Biochemist: How does an antibody grip a largely helical surface where a few greasy side chains sit among histidines, acids and bases? Covering polar groups costs them their water, so they need new partners.

The target is a DUF2218 domain-containing protein from Aurantimicrobium: MSDFTLSEHADISIERPERYGKQLASHISHKTEVSEIEGGWQAKIRTGEGKILPQTETLVLEAQAHDEETLAIVKDVLEHHLRKFAAKLEPFDVHWEKTSEV

The starting antibody Fv is: VH: EVQLVESGAEVKKPGSSVKVSCKASGDTFSTRVFSWVRQAPGQGLEWMGGIFPGFGDTNYAQKFQGRVTITADESTSTAYMELSSLRSEDTAVYYCAREAKRDLETGRYIFALDVWGQGTTVTVSS VL: QSALTQPASVSGSLGQSVTISCTGSSSDIGGGGYVSWYQQHPGKAPNLMIYDTTRASGVSNRFSGSKSGNTASLTISGLQAEDEADYYCSSLDSSNNYVFGGGTKLTVL

This is the structural model for those sequences.
């Protein structure tokens, strides 16, 4: 539906990635449209999009938008809430990398 | 440089409401989290609640749940805190504060308030 | 009252060191709990000094933070007159909301 020009992802080593991914998706769904997709959840965040994709031992977050300001908001919504829910876990890194596109 | 400038002092009667503003400058308002913290005369700091303007979600301390409303206006980079059903015990200085962001060296998110407004004195008296 | 317990006051002489404690539950401070420290001079807004064990930007290396078990500590070495202030610890509670300690008045003798 949208041809986003900016895309980033973060692969996060975290315990119980599906449990925290589900908590994140559930929280976001109180404020915006969240739908299940293959491998996780997809959320509308402003004019951009976030994806929450639990793997076996990692949680993958994706952020997509048409401009840098919106992209920053999508990334921050996903990261801030995850870190808040997981605040008592051992520290974990969140490193956003650009997703290569054509 | 980031600055938080709050609205001026207020004198209110019991049972009324007060709405304090906090204008942020020098930063991206929508990507930061803002808190309200109050301090009664001679007392300690008391967190009231916060807002993430980019998403619009709020958190409130249980003590203030039902009496406090925190909002934000992205077009003016201004956060608001409204406290209703005022009592004399609500006489305090009300601070807005910005949550720090990720530590660039460690990648850890910082759950601390790094920039503070000057405070707004609210006096509730009959 | 706060879930974080601080002594009401501490004192130290110029040039000496002082340590201010902040004790909470294991969910607030212990394990991976996150503790911050604020300095407040009379009539002024609080100022972030320490987040976890890291000094905030521009804070003198005379200030250091540490944590052991359910107790976090702020240590101020080489006490100076301007260090006389109120000091607050802060963390996240079990609902991930901010909480503050009751505050400690530091007197420099």
């Amino acid at each position: 539906m949208s041809d986003f020009t900016l895309s980033e992802h973060a692969d996060i080593s975290i315990e119980r990635p599906e449990r925290y991914g589900k908590q994140l998706a559930s929280h976001i769904s109180h404020k915006t449209e969240v739908s299940e997709i293959e491998g996780g959840w997809q959320a509308k965040i402003r004019t951009g999009e976030g994806k929450i994709l639990p793997q076996t031992e990692t949680l993958v977050l994706e952020a997509q938008a048409h401009d840098e300001e919106t992209l920053a908001i999508v990334k921050d919504v996903l990261e801030h809430h995850l870190r808040k829910f997981a605040a008592k876990l051992e520290p974990f890194d969140v490193h956003w990398e650009k997703t290569s596109e054509v | 440089e980031v600055q938080l400038v709050e609205s001026g002092a207020e004198v209110k009667k019991p049972g009324s409401s007060v709405k304090v503003s906090c204008k942020a400058s020098g930063d991206t308002f929508s990507t930061r989290v803002f808190s309200w913290v109050r301090q009664a005369p001679g007392q300690g700091l008391e967190w009231m609640g916060g807002i993430f303007p980019g998403f619009g979600d709020t958190n409130y301390a249980q003590k203030f749940q039902g009496r406090v409303t925190i909002t934000a206006d992205e077009s003016t980079s201004t956060a608001y805190m409204e406290l209703s059903s005022l009592r004399s015990e609500d006489t305090a200085v009300y601070y807005c504060a910005r949550e720090a962001k990720r530590d660039l060296e460690t990648g850890r998110y910082i759950f601390a308030l790094d920039v503070w407004g000057q405070g707004t004195t609210v006096t509730v008296s009959s | 009252q706060s879930a974080l317990t601080q002594p009401a006051s501490v004192s130290g002489s110029l040039g000496q060191s002082v340590t201010i404690s902040c004790t909470g539950s294991s969910s607030d401070i212990g394990g991976g709990g996150y503790v911050s420290w604020y300095q407040q001079h009379p009539g002024k807004a609080p100022n972030l000094m320490i987040y976890d064990t890291t000094r905030a930007s521009g804070v003198s290396n005379r200030f250091s933070g540490s944590k052991s078990g359910n107790t976090a500590s702020l240590t101020i070495s080489g006490l100076q007159a301007e260090d006389e202030a109120d000091y607050y610890c802060s963390s996240l509670d079990s609902s991930n909301n901010y909480v503050f300690g009751g505050g400690t008045k530091l007197t420099v003798l």

Structural biologist: All structures and binding changes here are computed, not measured. H: and L: mark heavy- and light-chain residues, numbered sequentially along each chain; target residues have no prefix. Each design is built on and compared with the best so far, the reference.

Biochemist: What do H:Thr31Asn and H:Arg102Tyr do together?

Structural biologist: H:Thr31, in CDR-H1, rests on Ala72 and Ile73, while H:Arg102, in CDR-H3, grazes Val94. Predicted affinity rises, and both substitutions enter the reference. The asparagine hydrogen-bonds to Asp76 and the tyrosine brushes Glu79, though H:Ser30 leaves Ile73. Partnering the Asp76 carboxylate may help, but either substitution could be responsible.

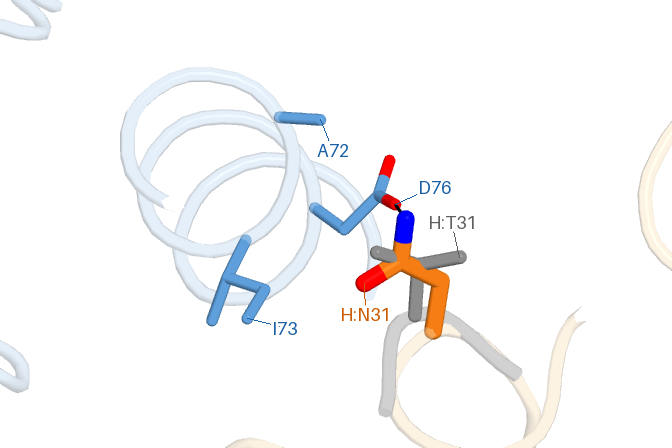
H:Thr31Asn near Ala72, Ile73 and Asp76, with the old side chain gray, the new one orange and target residues blue. Throughout, dashed lines are the polar contacts of just the one model drawn; the discussion ignores those that don't recur across predictions.

Biochemist: And L:Asn96Asp?

Structural biologist: This CDR-L3 asparagine lies against Lys84 and hydrogen-bonds to its backbone. The design is predicted to bind more weakly. Aspartate still touches Lys84, now bonding through its own backbone, but forms no salt bridge. The amide's hydrogen-bond donor is probably missed.

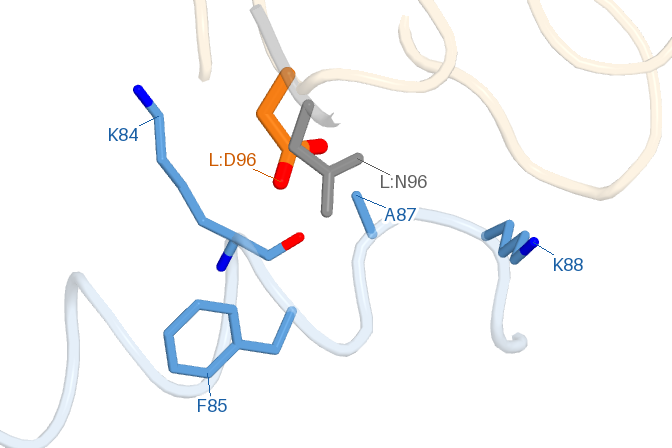
L:Asn96Asp beside Lys84, Ala87 and Lys88.

Biochemist: What about H:Tyr109Asn?

Structural biologist: The CDR-H3 tyrosine leans on His80 and Arg83. Replacing it brings a predicted gain and a new reference. Asparagine hydrogen-bonds to Arg83, as does the H:Gly107 backbone, and H:Tyr102 settles against Glu79. The smaller residue may let the loop fit closer, outweighing lost packing on His80, Lys84 and Pro91.

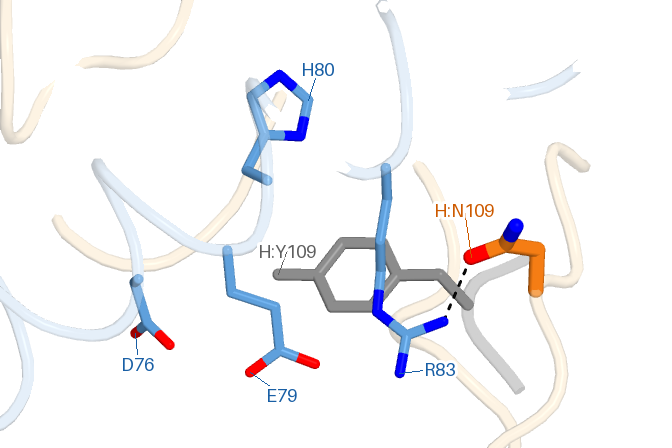
H:Tyr109Asn with Glu79, His80 and Arg83.

Biochemist: How does H:Val33His with L:Ser27Glu fare?

Structural biologist: H:Val33 in CDR-H1 touches His80, and L:Ser27 in CDR-L1 bonds to Lys88 through its own backbone. Predicted affinity is essentially unchanged, so the reference stays. Both contacts persist, as might be expected for a backbone bond, and the glutamate finds no salt bridge.

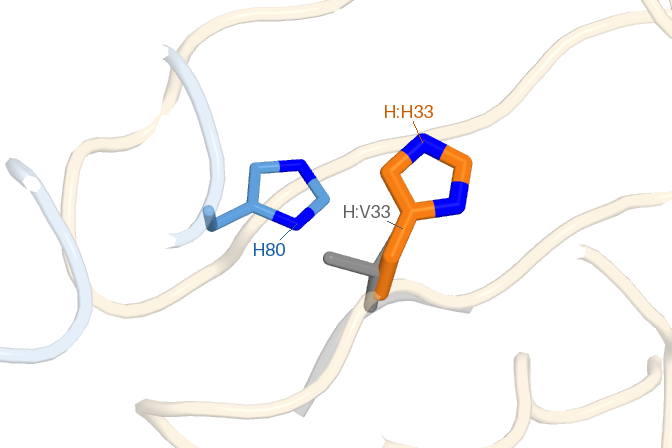
H:Val33His next to His80.

Biochemist: Take H:Gly54Trp with H:Lys101Asn.

Structural biologist: The glycine's backbone, in CDR-H2, bonds to Arg46, and the CDR-H3 lysine forms a salt bridge with Asp76. The result is a large predicted loss. Tryptophan keeps the backbone bond and reaches Ala72, Ile73 and Asp76, but the asparagine has no stable partner, and H:Val33 and H:Phe52 each lose a contact. The broken salt bridge or crowding by the indole could be the cause.

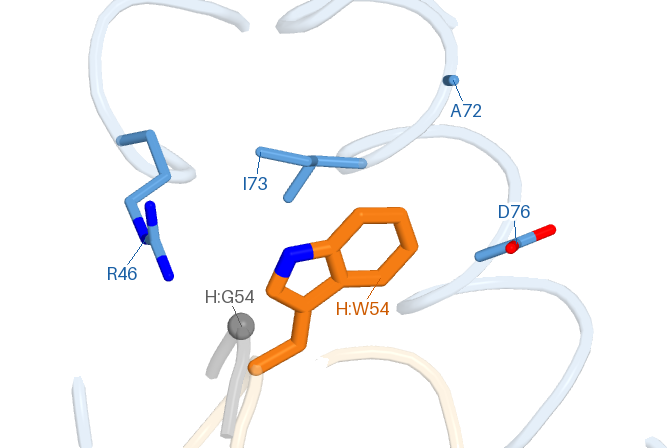
H:Gly54Trp among Arg46, Ala72, Ile73 and Asp76.

Biochemist: And H:Ser30Asp with H:Tyr102Asn?

Structural biologist: The CDR-H1 serine only skims Arg46, while the tyrosine lies across Glu79 and Arg83. This design scores far below the reference. Aspartate gains a salt bridge to Arg46 and touches Ile73, but sits near the like-charged Glu69; asparagine loses Glu79. Repulsion, the missing ring or both may outweigh the new ion pair.

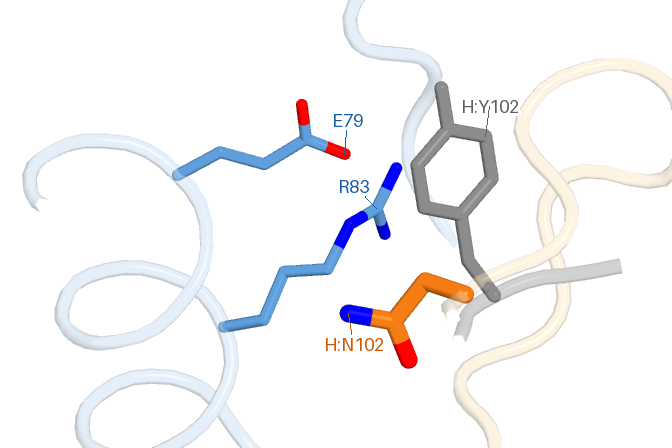
H:Tyr102Asn beside Glu79 and Arg83.

Biochemist: What happens with H:Val33Leu and L:Leu92Asp?

Structural biologist: The valine contacts His80, and the CDR-L3 leucine's backbone bonds to Lys88. Predicted affinity falls sharply. The complex cannot be placed reliably, so there are no contacts to explain why.

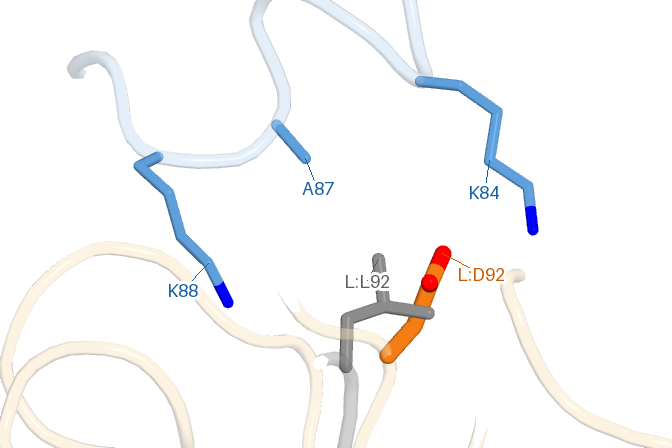
L:Leu92Asp overlaid on the reference pose, with Lys84, Ala87 and Lys88.

Biochemist: How about H:Phe52Tyr with H:Phe55Gln?

Structural biologist: Both CDR-H2 rings touch Val77 and His81. H:Phe52 also meets Asp76 and His80, and H:Phe55 meets Ile28, Lys31 and Thr32. The pair gives a predicted loss. Tyrosine adds hydrogen bonds to Asp76 and the Val77 backbone, but glutamine gives up Ile28 and Thr32, and bonds from H:Asn31 and H:Gly56 disappear. Lost hydrophobic packing at H:55 is a plausible cause, though it is not isolated.

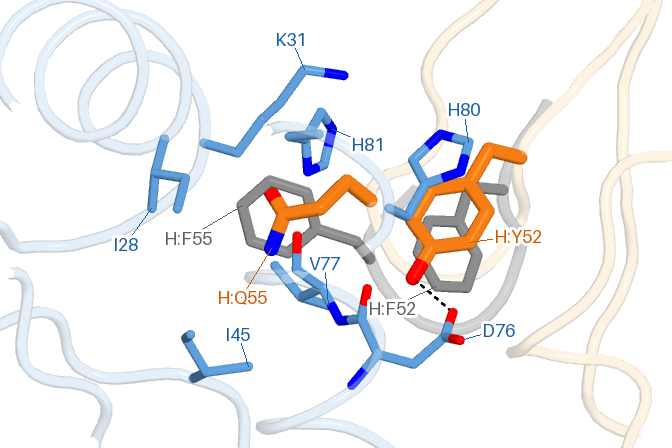
H:Phe52Tyr and H:Phe55Gln with Ile28, Lys31, Asp76, Val77 and His81.

Biochemist: And H:Asn31Pro with H:Tyr102Val?

Structural biologist: The asparagine bonds to Asp76, and the tyrosine spans Glu79 and Arg83. The design scores below the reference. Proline touches Asp76 but cannot donate a hydrogen bond, valine reaches only Arg83, and the H:Lys101 salt bridge goes. Depriving Asp76 of partners is probably costly.

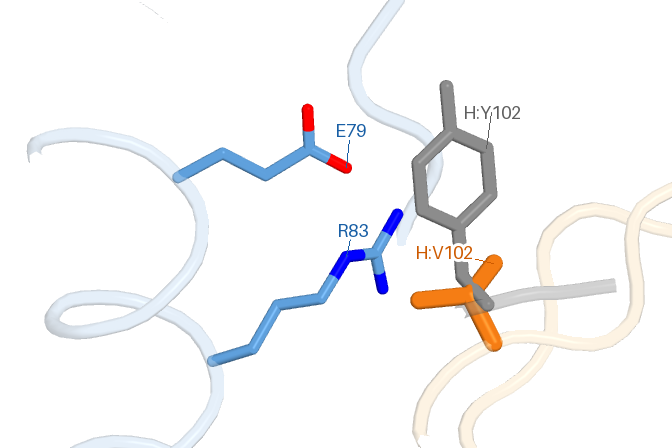
H:Tyr102Val near Glu79 and Arg83.

Biochemist: What of H:Tyr102Phe with H:Phe111Tyr?

Structural biologist: H:Tyr102 covers Glu79 and Arg83, while H:Phe111, also in CDR-H3, nestles against Arg83, Lys84 and Ala87. This design is predicted to bind far more weakly. No trustworthy binding arrangement emerges, leaving the role of each hydroxyl unclear.

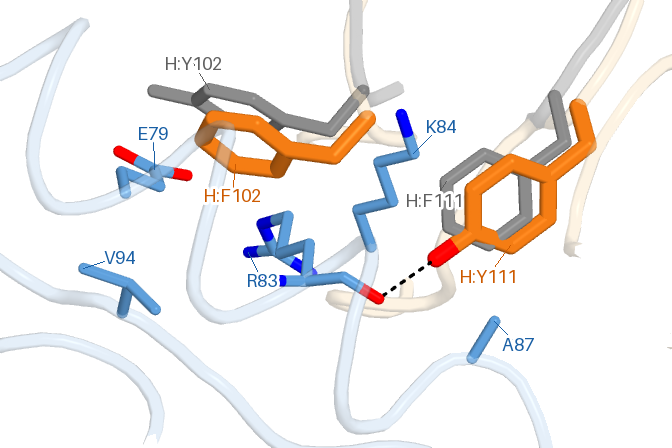
H:Phe111Tyr and H:Tyr102Phe with Glu79, Arg83, Lys84 and Ala87.

Biochemist: What does H:Asn31Trp do?

Structural biologist: It replaces the amide bonded to Asp76, and predicted affinity falls steeply. Tryptophan rests on Ile73 instead, and H:Val33 loses His80. The position seems poorly suited to so much bulk.

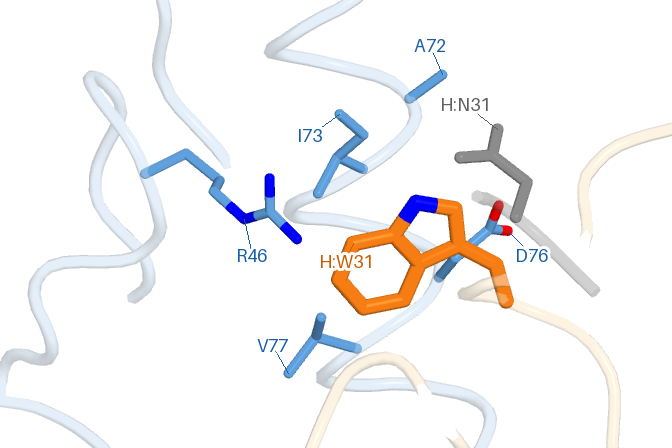
H:Asn31Trp near Ala72, Ile73 and Asp76.

Biochemist: And H:Phe111Tyr alone?

Structural biologist: The phenyl ring sits against Arg83, Lys84 and Ala87. Adding a hydroxyl is enough for a large predicted loss. Tyrosine bonds to the Arg83 backbone but keeps its packing only with Ala87. The ring probably shifts to accommodate the hydroxyl, which may also account for the earlier paired result.

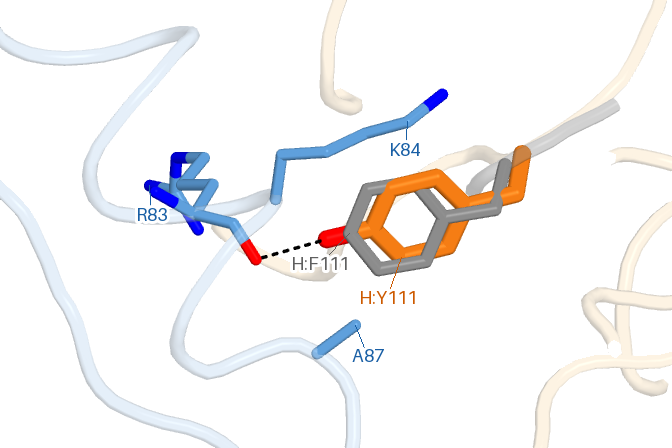
H:Phe111Tyr beside Arg83, Lys84 and Ala87.

Biochemist: How does H:Asn31Thr with H:Phe52Tyr fare?

Structural biologist: The asparagine bonds to Asp76, and the phenylalanine contacts Asp76, Val77, His80 and His81. The design is predicted to bind more tightly and becomes the reference. The restored threonine touches Ile73 and Asp76. Tyrosine bonds to the Asp76 side chain and the backbones of Asp76 and Val77, retaining most of the ring's packing. Those bonds may pay off here because H:Phe55 is intact, although threonine could contribute too.

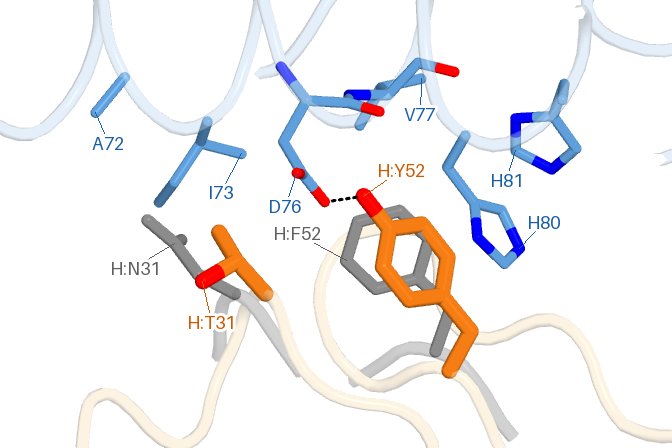
H:Phe52Tyr and H:Asn31Thr with Ile73, Asp76, Val77, His80 and His81.

Biochemist: What about H:Phe55Tyr?

Structural biologist: That ring lies among Ile28, Lys31, Thr32, Val77 and His81. Predicted affinity falls. Tyrosine bonds to the Ile28 backbone but loses Thr32, and H:Asn109 loses its bond to Arg83. This partly greasy patch appears to prefer a nonpolar ring.

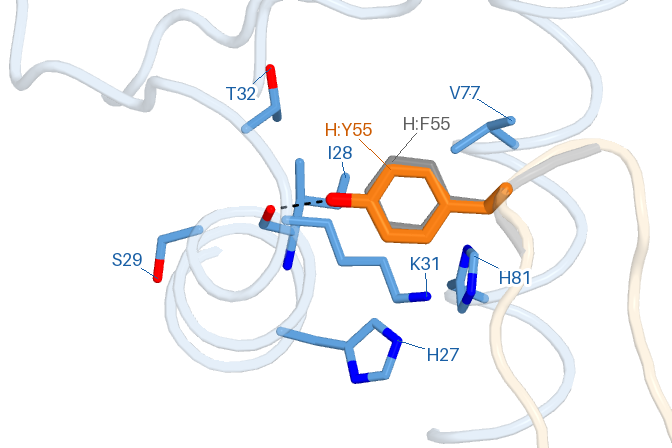
H:Phe55Tyr among Ile28, Lys31, Thr32, Val77 and His81.

Biochemist: And H:Tyr52Phe with H:Tyr102Phe?

Structural biologist: H:Tyr52 bonds to Asp76 and Val77, and H:Tyr102 now rests on Arg83. The design scores far below the reference. Both rings still pack, but the hydrogen bonds from H:52 vanish, as do those from H:Asn109 and L:Tyr34. That fits a valuable hydroxyl at H:52, without excluding a role for the one at H:102.

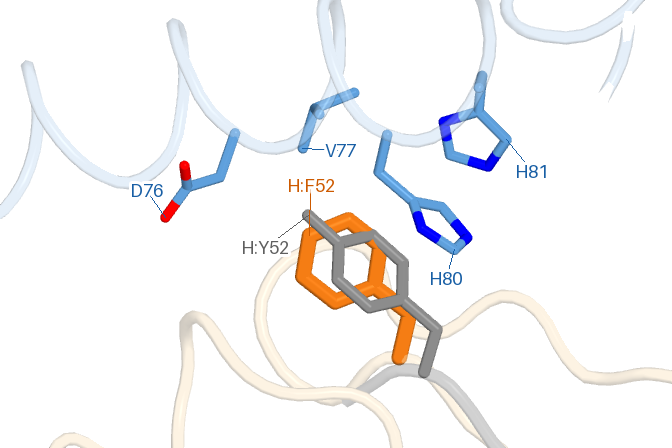
H:Tyr52Phe with Asp76, Val77, His80 and His81.

Biochemist: What does H:Arg108Lys do?

Structural biologist: This CDR-H3 arginine leans on Pro91. The design scores about level with the reference, which is kept. Lysine makes the same contact, suggesting that either long side chain serves, though H:Asn109 loses its bond to the Arg83 backbone.

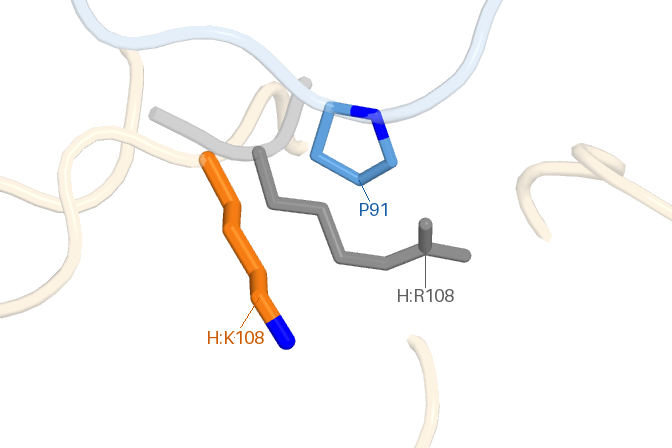
H:Arg108Lys next to Pro91.

Biochemist: Which design comes out best overall?

Structural biologist: The one carrying H:Phe52Tyr, H:Arg102Tyr and H:Tyr109Asn, with H:31 back to threonine. Its interface is modelled with confidence, and it is predicted to bind far more tightly than the start.

Its sequence is: VH: EVQLVESGAEVKKPGSSVKVSCKASGDTFSTRVFSWVRQAPGQGLEWMGGIYPGFGDTNYAQKFQGRVTITADESTSTAYMELSSLRSEDTAVYYCAREAKYDLETGRNIFALDVWGQGTTVTVSS VL: QSALTQPASVSGSLGQSVTISCTGSSSDIGGGGYVSWYQQHPGKAPNLMIYDTTRASGVSNRFSGSKSGNTASLTISGLQAEDEADYYCSSLDSSNNYVFGGGTKLTVL

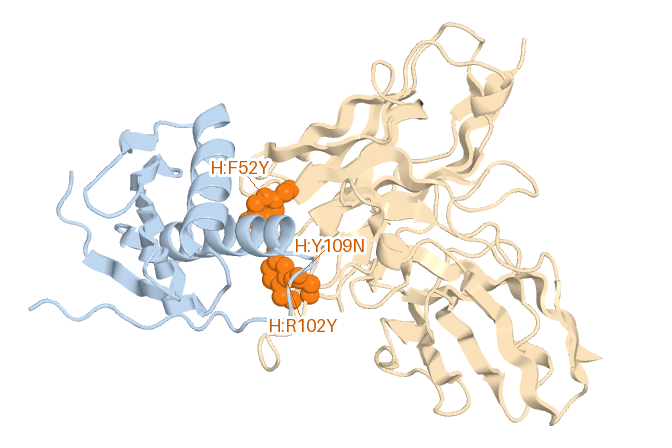
The final complex, with the target pale blue, the binder pale orange and side chains that differ from the start as orange spheres.

Biochemist: So what does this target want from a binder?

Structural biologist: The predictions favor nonpolar rings at H:55, against Ile28 and Val77, and at H:111, against Lys84 and Ala87. They favor polar partners for Asp76, supplied by tyrosine at H:52 and lysine at H:101, with a compact threonine or asparagine at H:31. Near Arg83 they prefer asparagine at H:109 and tyrosine at H:102, and near Lys84 an amide at L:96. The evidence for H:52, H:101 and H:102 comes only from paired substitutions.

They disfavor hydroxyls on the H:55 and H:111 rings, bulk at H:31 and an acid at L:96. On this surface, a new hydrogen bond or salt bridge is not enough for a predicted gain, and has to be weighed against the packing it displaces.